Substitutions in a nanobody against the toxin RelE

The target is the addiction module toxin RelE from a Planctomycetota bacterium.

Target sequence: MRFIEAAPFSRKRPSLMTDDELQALLRHLAEHPQSGDAIPGTGGFRKIRWANSQRKKGKRSGSRTIYLFVSLVDTIHLLTIYDHEDKDDLTSAEKRELATIAKDLKALAKQKGKTP

Starting nanobody, numbered sequentially along the chain: DVQLVESGGGLVQPGGSLRLSCAASGRTDSDKIWGWFRQAPGKEREFVVAIMGSGGAYDAVSLEGRFTISRDNAKNTVYLQINSLRPEDTAVYYCASSPDYVLLSQLDPRDMHYWGQGTLVTVSS

Predicted structure:
């Protein structure tokens, strides 16, 4: 299993989860890549709730990671992360952007599969 | 690496139009998004408009559709059309690109990997 972090994930993750919590998330996704909730209309993006040990640990709050599993190349793309309190749900426009990204990532995977 | 060079800046009158160009060279086929940002004197750099290489464009709502991005894949060039220019549009305009996918509606300058040197647009009253 390969993990690819997009810049927004890398930039925001340290304020939302520790390195140890990140490693636990990655181990979980390596074993259960489809455990996140599918986001309708996005071409396969999923949302997974994970621990947030920052100031919000004592509240019912957590981080949300938006990711895509591309099984053809055994790869998970970690697109972005946010605090539950900062964002309720993805807008229709955001879901359409994710669908475009998913289509492009799947097309890139098919090209790599053709050119081993 | 990607190298970006902006051109087309200059002095224009209010209500006028201007077209900026951003010529890209290097490993441009790995880049996924292209965008324009601007920085007025004493202000932070702000998002103007961006386009995904596979299609889809998004502009800042506060700019009221006056800024349009387009791409010429054959020339590896991205354009910014600026219409109905106002004095508050005076700024250095920067082209930027990234190999990472980002939601264009949430684009942050800190998520951009490559930057041009900028081109000055001055709107005189």
């Amino acid at each position: 299993m390969r993990f690819i972090e997009a810049a927004p994930f890398s930039r925001k993750r340290p304020s939302l989860m520790t390195d140890d919590e990140l490693q636990a998330l990655l181990r979980h996704l390596a074993e259960h890549p489809q455990s996140g909730d599918a986001i309708p209309g996005t071409g396969g993006f999923r949302k997974i709730r994970w621990a947030n040990s920052q100031r919000k640990k004592g509240k019912r709050s957590g981080s949300r990671t938006i990711y895509l599993f591309v099984s053809l190349v055994d790869t998970i793309h970690l697109l972005t992360i946010y605090d539950h309190e900062d964002k309720d749900d993805l807008t229709s426009a955001e879901k359409r952007e994710l669908a475009t990204i998913a289509k492009d990532l799947k097309a890139l995977a098919k090209q790599k599969g053709k050119t081993p | 690496d990607v190298q970006l060079v902006e051109s087309g800046g200059g002095l224009v009158q209010p209500g006028g139009s201007l077209r900026l160009s951003c010529a890209a060279s290097g490993r441009t086929d790995s880049d996924k998004i292209w965008g324009w940002f601007r920085q007025a004197p004493g202000k932070e750099r702000e998002f103007v408009v961006a386009i995904m290489g596979s299609g889809g464009a998004y502009d800042a709502v506060s700019l009221e559709g006056r800024f349009t991005i387009s791409r010429d894949n054959a020339k590896n060039t991205v354009y910014l059309q600026i219409n109905s220019l106002r004095p508050e549009d005076t700024a250095v305009y920067y082209c930027a690109s990234s190999p990472d996918y980002v939601l264009l509606s949430q684009l942050d300058p800190r998520d951009m990997h490559y930057w041009g040197q900028g081109t000055l647009v001055t709107v005189s009253s």

All structures and outcomes here come from computed predictions of the interface, not from measurements.

1. Problem: The starting nanobody is the first template, meaning the best design so far. What follows from changing its Ser54 to Gln in CDR2, with Leu104 to Tyr, Ser105 to Leu and Asp111 to Glu in CDR3? Solution: The variant ranks far worse and is discarded. No reliable pose emerges. In the template, binder Leu104 and Ser105 hydrogen-bond to target Glu97, Asp111 forms a salt bridge with target Arg11, and Ser54 only grazes the target. Leucine lacks serine's hydroxyl and glutamate shifts the charge outward, but no single substitution can be blamed.

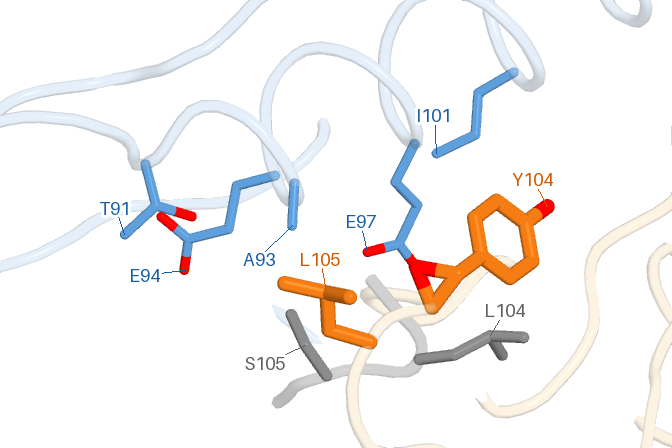
Binder Ser105 to Leu and Leu104 to Tyr near target Glu94 and Glu97, with old side chains gray, new ones orange and target residues blue. Dashes in these pictures mark polar contacts in a single prediction; a bond that most other predictions lack is treated as absent in the text.

2. Problem: How does the binder fare with Asp100 to Trp and Asp108 to Gln, both in CDR3? Solution: Predicted binding is much weaker, so the template stays. Binder Asp100 lay against target Ala6 and Ala7, hydrogen-bonding to the latter's backbone, while Asp108 rested on target Arg11. The variant has no dependable placement, perhaps because tryptophan is too bulky so near the target backbone.

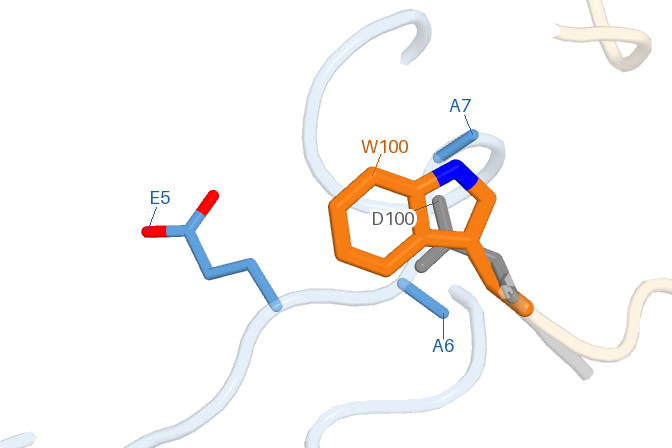
Binder Asp100 to Trp, overlaid on the template's pose, beside target Glu5, Ala6 and Ala7.

3. Problem: What if binder Ser105 and Asp111 both change to Asn? Solution: The modelled interaction gets much weaker, and neither is kept. The complex becomes uncertain. Asparagine is polar, but it is larger than the serine bonded to target Glu97 and lacks the charge that paired with target Arg11. Either difference could matter.

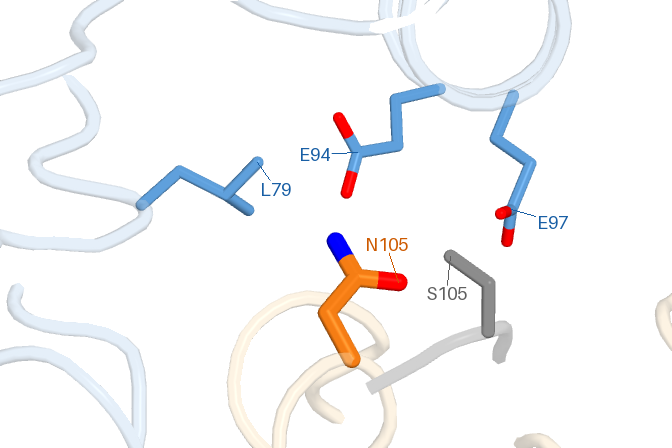
Binder Ser105 to Asn, overlaid on the template's pose, near target Leu79, Glu94 and Glu97.

4. Problem: What does binder Asp111 to Ser do alone? Solution: It ranks far worse and is dropped. The aspartate touched target Pro8 and formed the salt bridge with Arg11, and with serine the prediction finds no convincing pose. This isolated substitution suggests that the charge pair helps anchor CDR3.

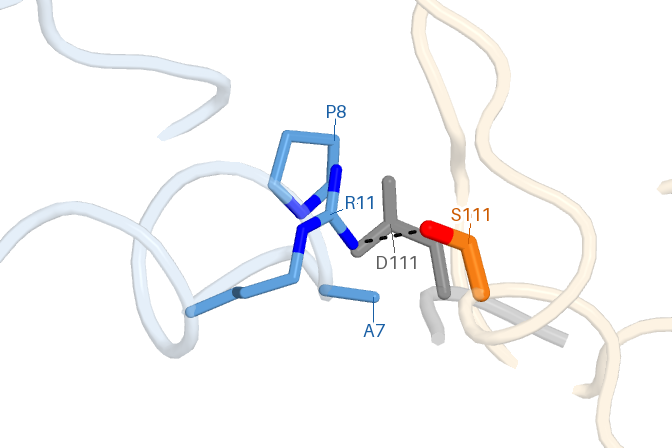
Binder Asp111 to Ser beside target Ala7, Pro8 and Arg11.

5. Problem: How does the binder respond to Asp100 to Tyr, Tyr101 to Asp, Val102 to Phe and Asp108 to Thr in CDR3? Solution: Much weaker predicted binding rules out the set. Binder Tyr101 lay across Ile101, Asp104 and Leu105 of a target helix and hydrogen-bonded to that aspartate, while Val102 touched target Pro8. The variant cannot be placed reliably. Trading the tyrosine for an acid probably sacrifices hydrophobic contact and invites repulsion, though the new rings may also crowd the loop.

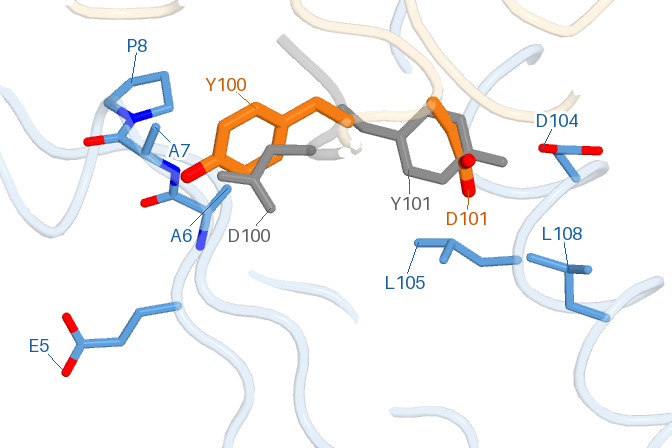
Binder Tyr101 to Asp and Asp100 to Tyr, overlaid on the template's pose, near target Ala6, Ala7, Asp104 and Leu105.

6. Problem: What comes of binder Met52 to Lys in CDR2, together with Ser105 to Tyr? Solution: The pair ranks far worse, leaving the template unchanged. Binder Met52 rested on target Thr100 and Ile101, and Ser105 bonded to target Glu97. No trustworthy pose remains. A charge beside isoleucine and a large ring in serine's place are both plausible causes.

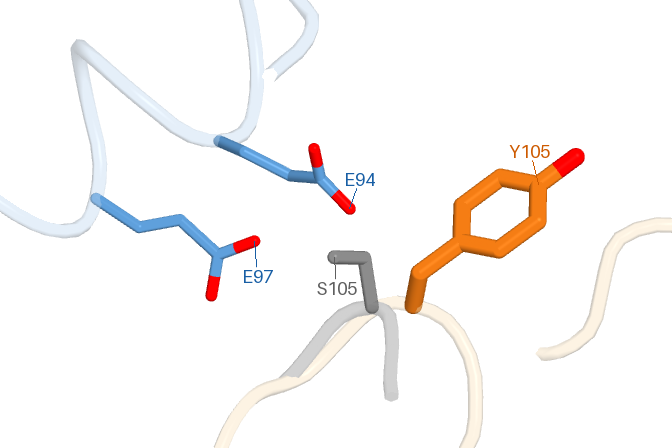
Binder Ser105 to Tyr, overlaid on the template's pose, beside target Glu94 and Glu97.

7. Problem: What is the effect of binder Asp100 to Glu with Asp111 to Asn? Solution: The modelled interaction is much weaker, and both are discarded. The binder's position is again unresolved. Glutamate keeps the charge near target Ala7 but adds length, while asparagine keeps the shape near target Arg11 but removes the charge. Given round 4, losing that salt bridge may be enough.

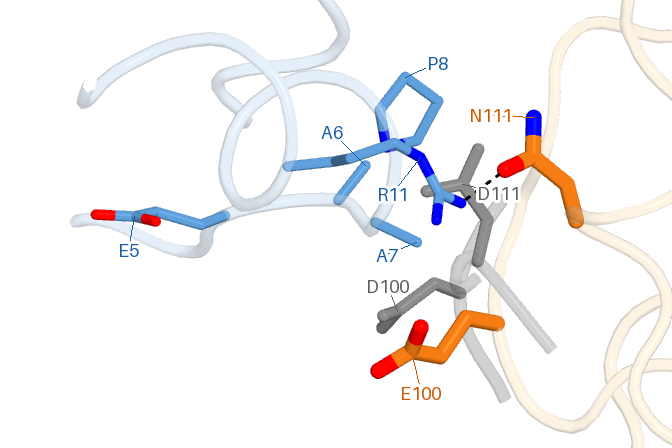
Binder Asp111 to Asn and Asp100 to Glu near target Ala6, Ala7, Pro8 and Arg11.

8. Problem: How does binder Asp108 to Tyr fare by itself? Solution: Predicted binding becomes far weaker, so it is not kept. The aspartate lay against target Arg11, and the tyrosine variant has no credible pose. Aromatic rings can stack on arginine, but this one may be too large for the site.

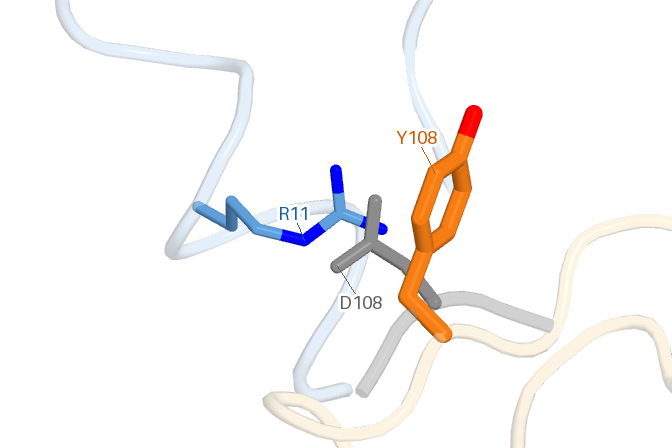
Binder Asp108 to Tyr beside target Arg11.

9. Problem: What happens with binder Asp100 to Asn alone? Solution: The design ranks far worse, and the template holds. Asparagine still touches target Ala6 but loses both the contact with Ala7 and the hydrogen bond to its backbone. Despite its similar size, the amide apparently cannot reproduce that bonding geometry.

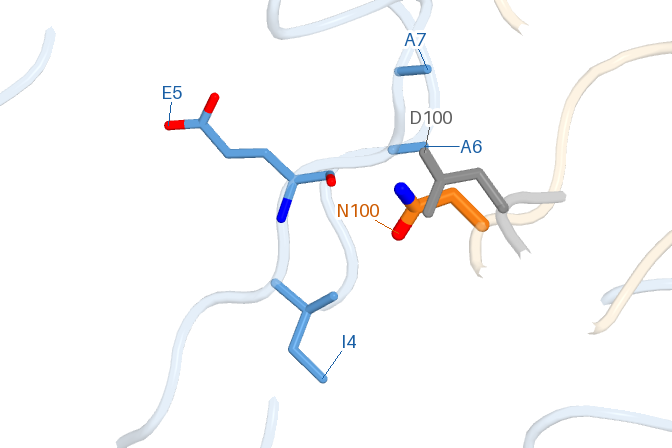
Binder Asp100 to Asn beside target Ile4, Glu5, Ala6 and Ala7.

10. Problem: Where do binder Tyr101 to Trp and Asp111 to Val lead? Solution: They make the modelled interaction far weaker and are set aside. No firm pose is found. Tryptophan lacks the hydroxyl that tyrosine can offer target Asp104, and valine cannot form a salt bridge with target Arg11. Since position 111 is sensitive by itself, this says little about tryptophan.

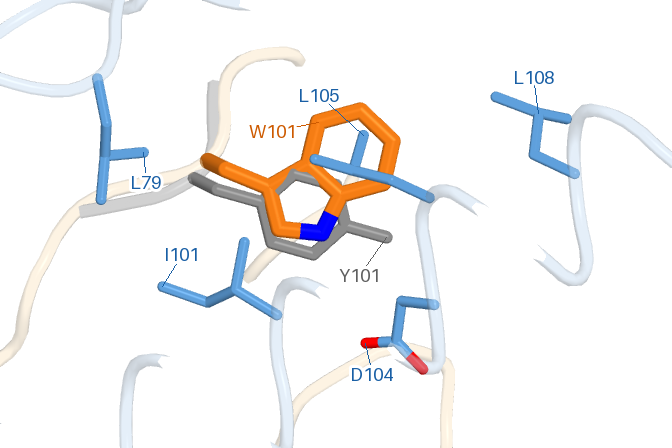
Binder Tyr101 to Trp near target Ile101, Asp104, Leu105 and Leu108.

11. Problem: What does binder Ser105 to Asn do without other substitutions? Solution: It ranks far worse and is rejected. Its backbone still bonds to target Glu97, but the side-chain bond disappears. Binder Asp100 also loses its Ala6 contact and Ala7 bond, and Gln106 its bond to target Glu94. Binder Asp108 gains a salt bridge to target Arg11 and Ser54 a contact with target Asp104, without compensating. The larger side chain seems to shift the whole loop.

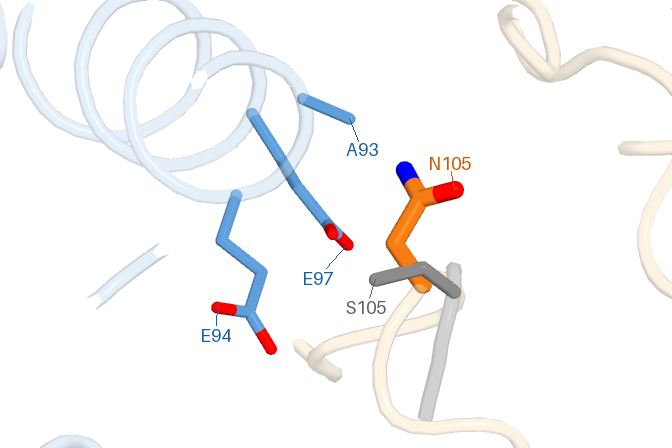
Binder Ser105 to Asn beside target Ala93, Glu94 and Glu97.

12. Problem: What results from Asp100 to Ser, Val102 to Gly, Gln106 to Asp and Asp108 to His in the binder's CDR3? Solution: Predicted binding is stronger, and all four enter the template. Binder Asp106 gives up glutamine's bond to target Glu94, but touches Pro8, forms a salt bridge with Lys12, and hydrogen-bonds to Thr80 and, through its own backbone, Arg11. Binder Ser100 retains the bond to target Ala7, His108 rests on target Arg11, and Gly102 only skims the surface. Binder Leu103 and Leu104 gain contacts with target Glu94 and Glu97 respectively, although Ser105 loses its side-chain bond. An acid suits this basic patch, and glycine may make room, but their contributions cannot be separated.

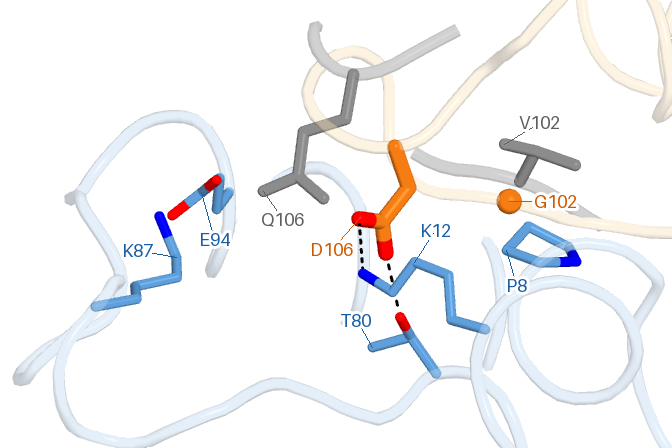
Binder Gln106 to Asp and Val102 to Gly near target Pro8, Lys12, Thr80 and Glu94.

13. Problem: How does this template take Gly102 to Tyr, Leu103 to Tyr, Leu104 to Ile and Asp111 to Val? Solution: The variant ranks far worse, so none carries forward. Binder Leu103 fitted against target Glu94, Glu97 and Leu98, with Leu104 also on Glu97 and Gly102 close to target Pro8. The pose is now unreliable. The tyrosines may overfill this space, and valine again removes the salt bridge to target Arg11.

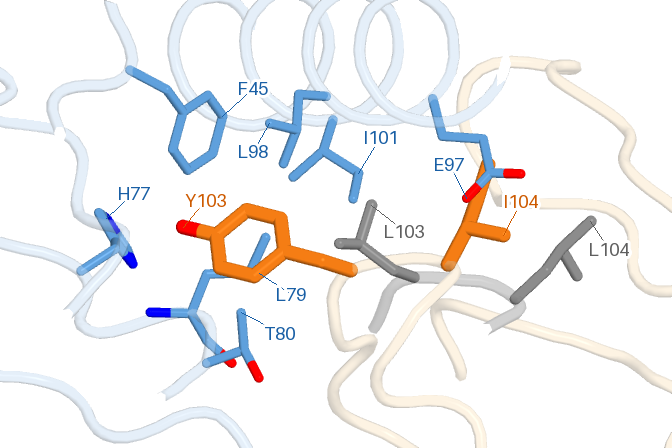
Binder Leu103 to Tyr and Leu104 to Ile, overlaid on the template's pose, near target Leu79, Glu97, Leu98 and Ile101.

14. Problem: What about Gly53 to Phe and Gly56 to Ser in the binder's CDR2? Solution: The modelled interaction gets stronger, and both join the template. Their own contacts hardly explain it: Phe53 makes no consistent contact where glycine grazed target Asp104, and Ser56 only brushes target Thr100. However, binder Met52 now reaches target Asp104 and Tyr58 meets target Thr100 and Ile101, while Asp111 loses touch with target Pro8. Replacing flexible glycines may reshape CDR2.

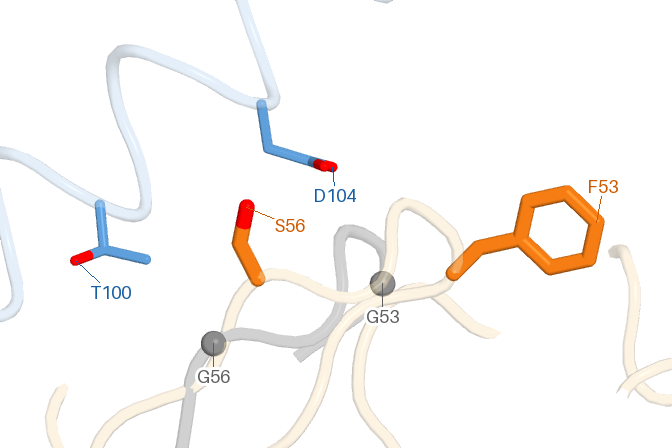
Binder Gly53 to Phe and Gly56 to Ser near target Thr100 and Asp104.

15. Problem: What follows from binder Asp106 to Gly and Arg110 to Trp in CDR3? Solution: Predicted binding is far weaker, and the template is retained. Glycine merely grazes target Arg11, losing the links to Pro8, Lys12 and Thr80. Binder Met52 and Tyr58 also lose contacts with the target helix. Tryptophan still lies against target Arg11 and removes a like-charge pairing, so the missing aspartate is the likelier cause, though it is not tested alone.

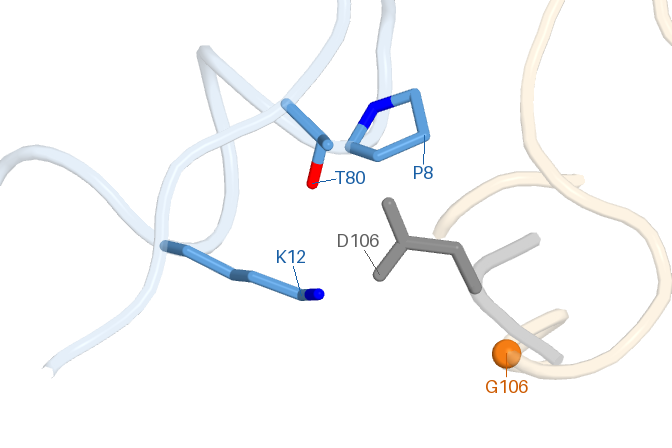
Binder Asp106 to Gly near target Pro8, Lys12 and Thr80.

16. Problem: How does binder Met52 to Asn fare alone? Solution: It ranks better and becomes part of the template. Methionine touched target Thr100, Ile101 and Asp104, whereas asparagine only brushes Glu97. Binder Phe53 now settles on target Thr100 and Ile101, and Lys32 in CDR1 forms a salt bridge with target Asp104. Binder Ser54 loses a bond to that aspartate, and Tyr58 loses contacts with target Glu97 and Thr100. The smaller residue probably frees the helix surface for the phenyl ring.

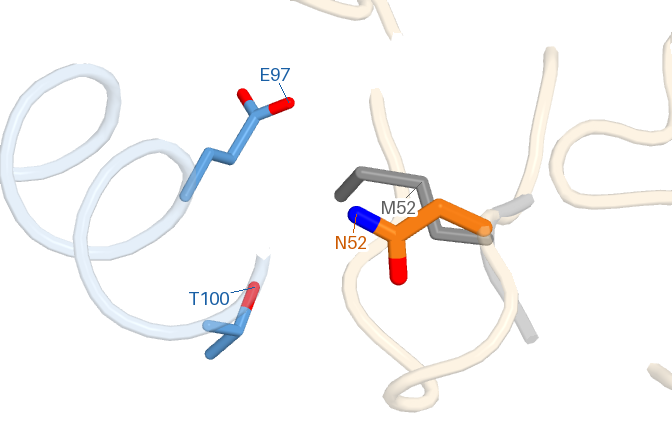
Binder Met52 to Asn, with the old binder overlaid on the new pose, near target Glu97 and Thr100.

17. Problem: What do binder Phe53 to Ser, Gly102 to Asn, Leu103 to Phe and Ser105 to Thr produce together? Solution: The modelled interaction gets much weaker, and all are discarded. No dependable pose is predicted. Serine removes the ring covering target Thr100, Ile101 and Asp104. The other substitutions add bulk where binder Gly102 lay near target Pro8, Leu103 met target Leu98 and Ser105 now bonded to target Glu94. Lost contact and crowding could both contribute.

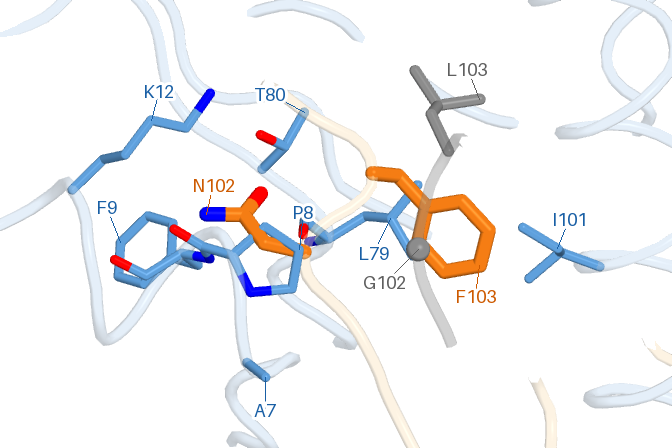
Binder Leu103 to Phe and Gly102 to Asn, overlaid on the template's pose, near target Pro8, Leu79, Thr80 and Ile101.

The best design is the template from round 16, which ranks far better than the start and has a confidently predicted interface. It carries Met52 to Asn, Gly53 to Phe, Gly56 to Ser, Asp100 to Ser, Val102 to Gly, Gln106 to Asp and Asp108 to His.

Final nanobody: DVQLVESGGGLVQPGGSLRLSCAASGRTDSDKIWGWFRQAPGKEREFVVAINFSGSAYDAVSLEGRFTISRDNAKNTVYLQINSLRPEDTAVYYCASSPSYGLLSDLHPRDMHYWGQGTLVTVSS

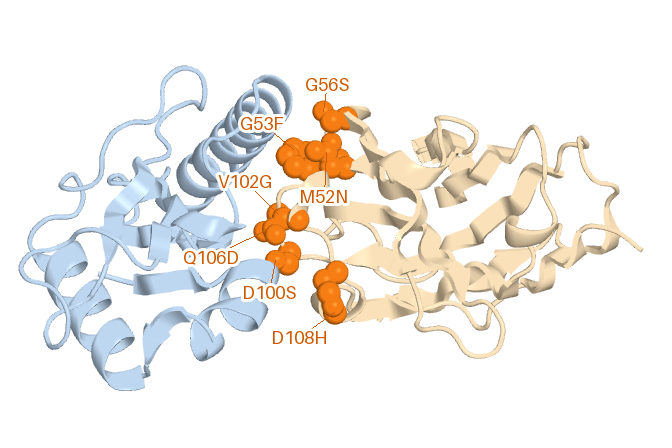
The final complex, with the target pale blue, the binder pale orange and side chains that differ from the start as orange spheres.

Against the target's basic patch, the predictions favor aspartate at binder positions 111 and 106, paired with target Arg11 and Lys12. Beside them, they favor a small hydrogen-bonding residue at binder 100 for the backbone of target Ala7. Serine at 100, glycine at 102 and histidine at 108 are supported only as a group with Asp106.

Along the target helix from Glu94 to Leu105, the predictions favor hydrophobic cover edged with polar bonds. Binder Phe53 and Tyr101 lie on target Ile101, Leu103 meets target Leu98, and a compact Asn52 appears to leave room for the phenyl ring. Binder Lys32 and Tyr101 engage target Asp104, the Leu104 backbone bonds to target Glu97, and Ser105 bonds to target Glu94.

The clearest things to avoid, each tested alone, are serine at binder 111, asparagine at 100 or 105, and tyrosine at 108. Combined substitutions also caution against removing the acid at 106 or adding bulk at 102 to 105.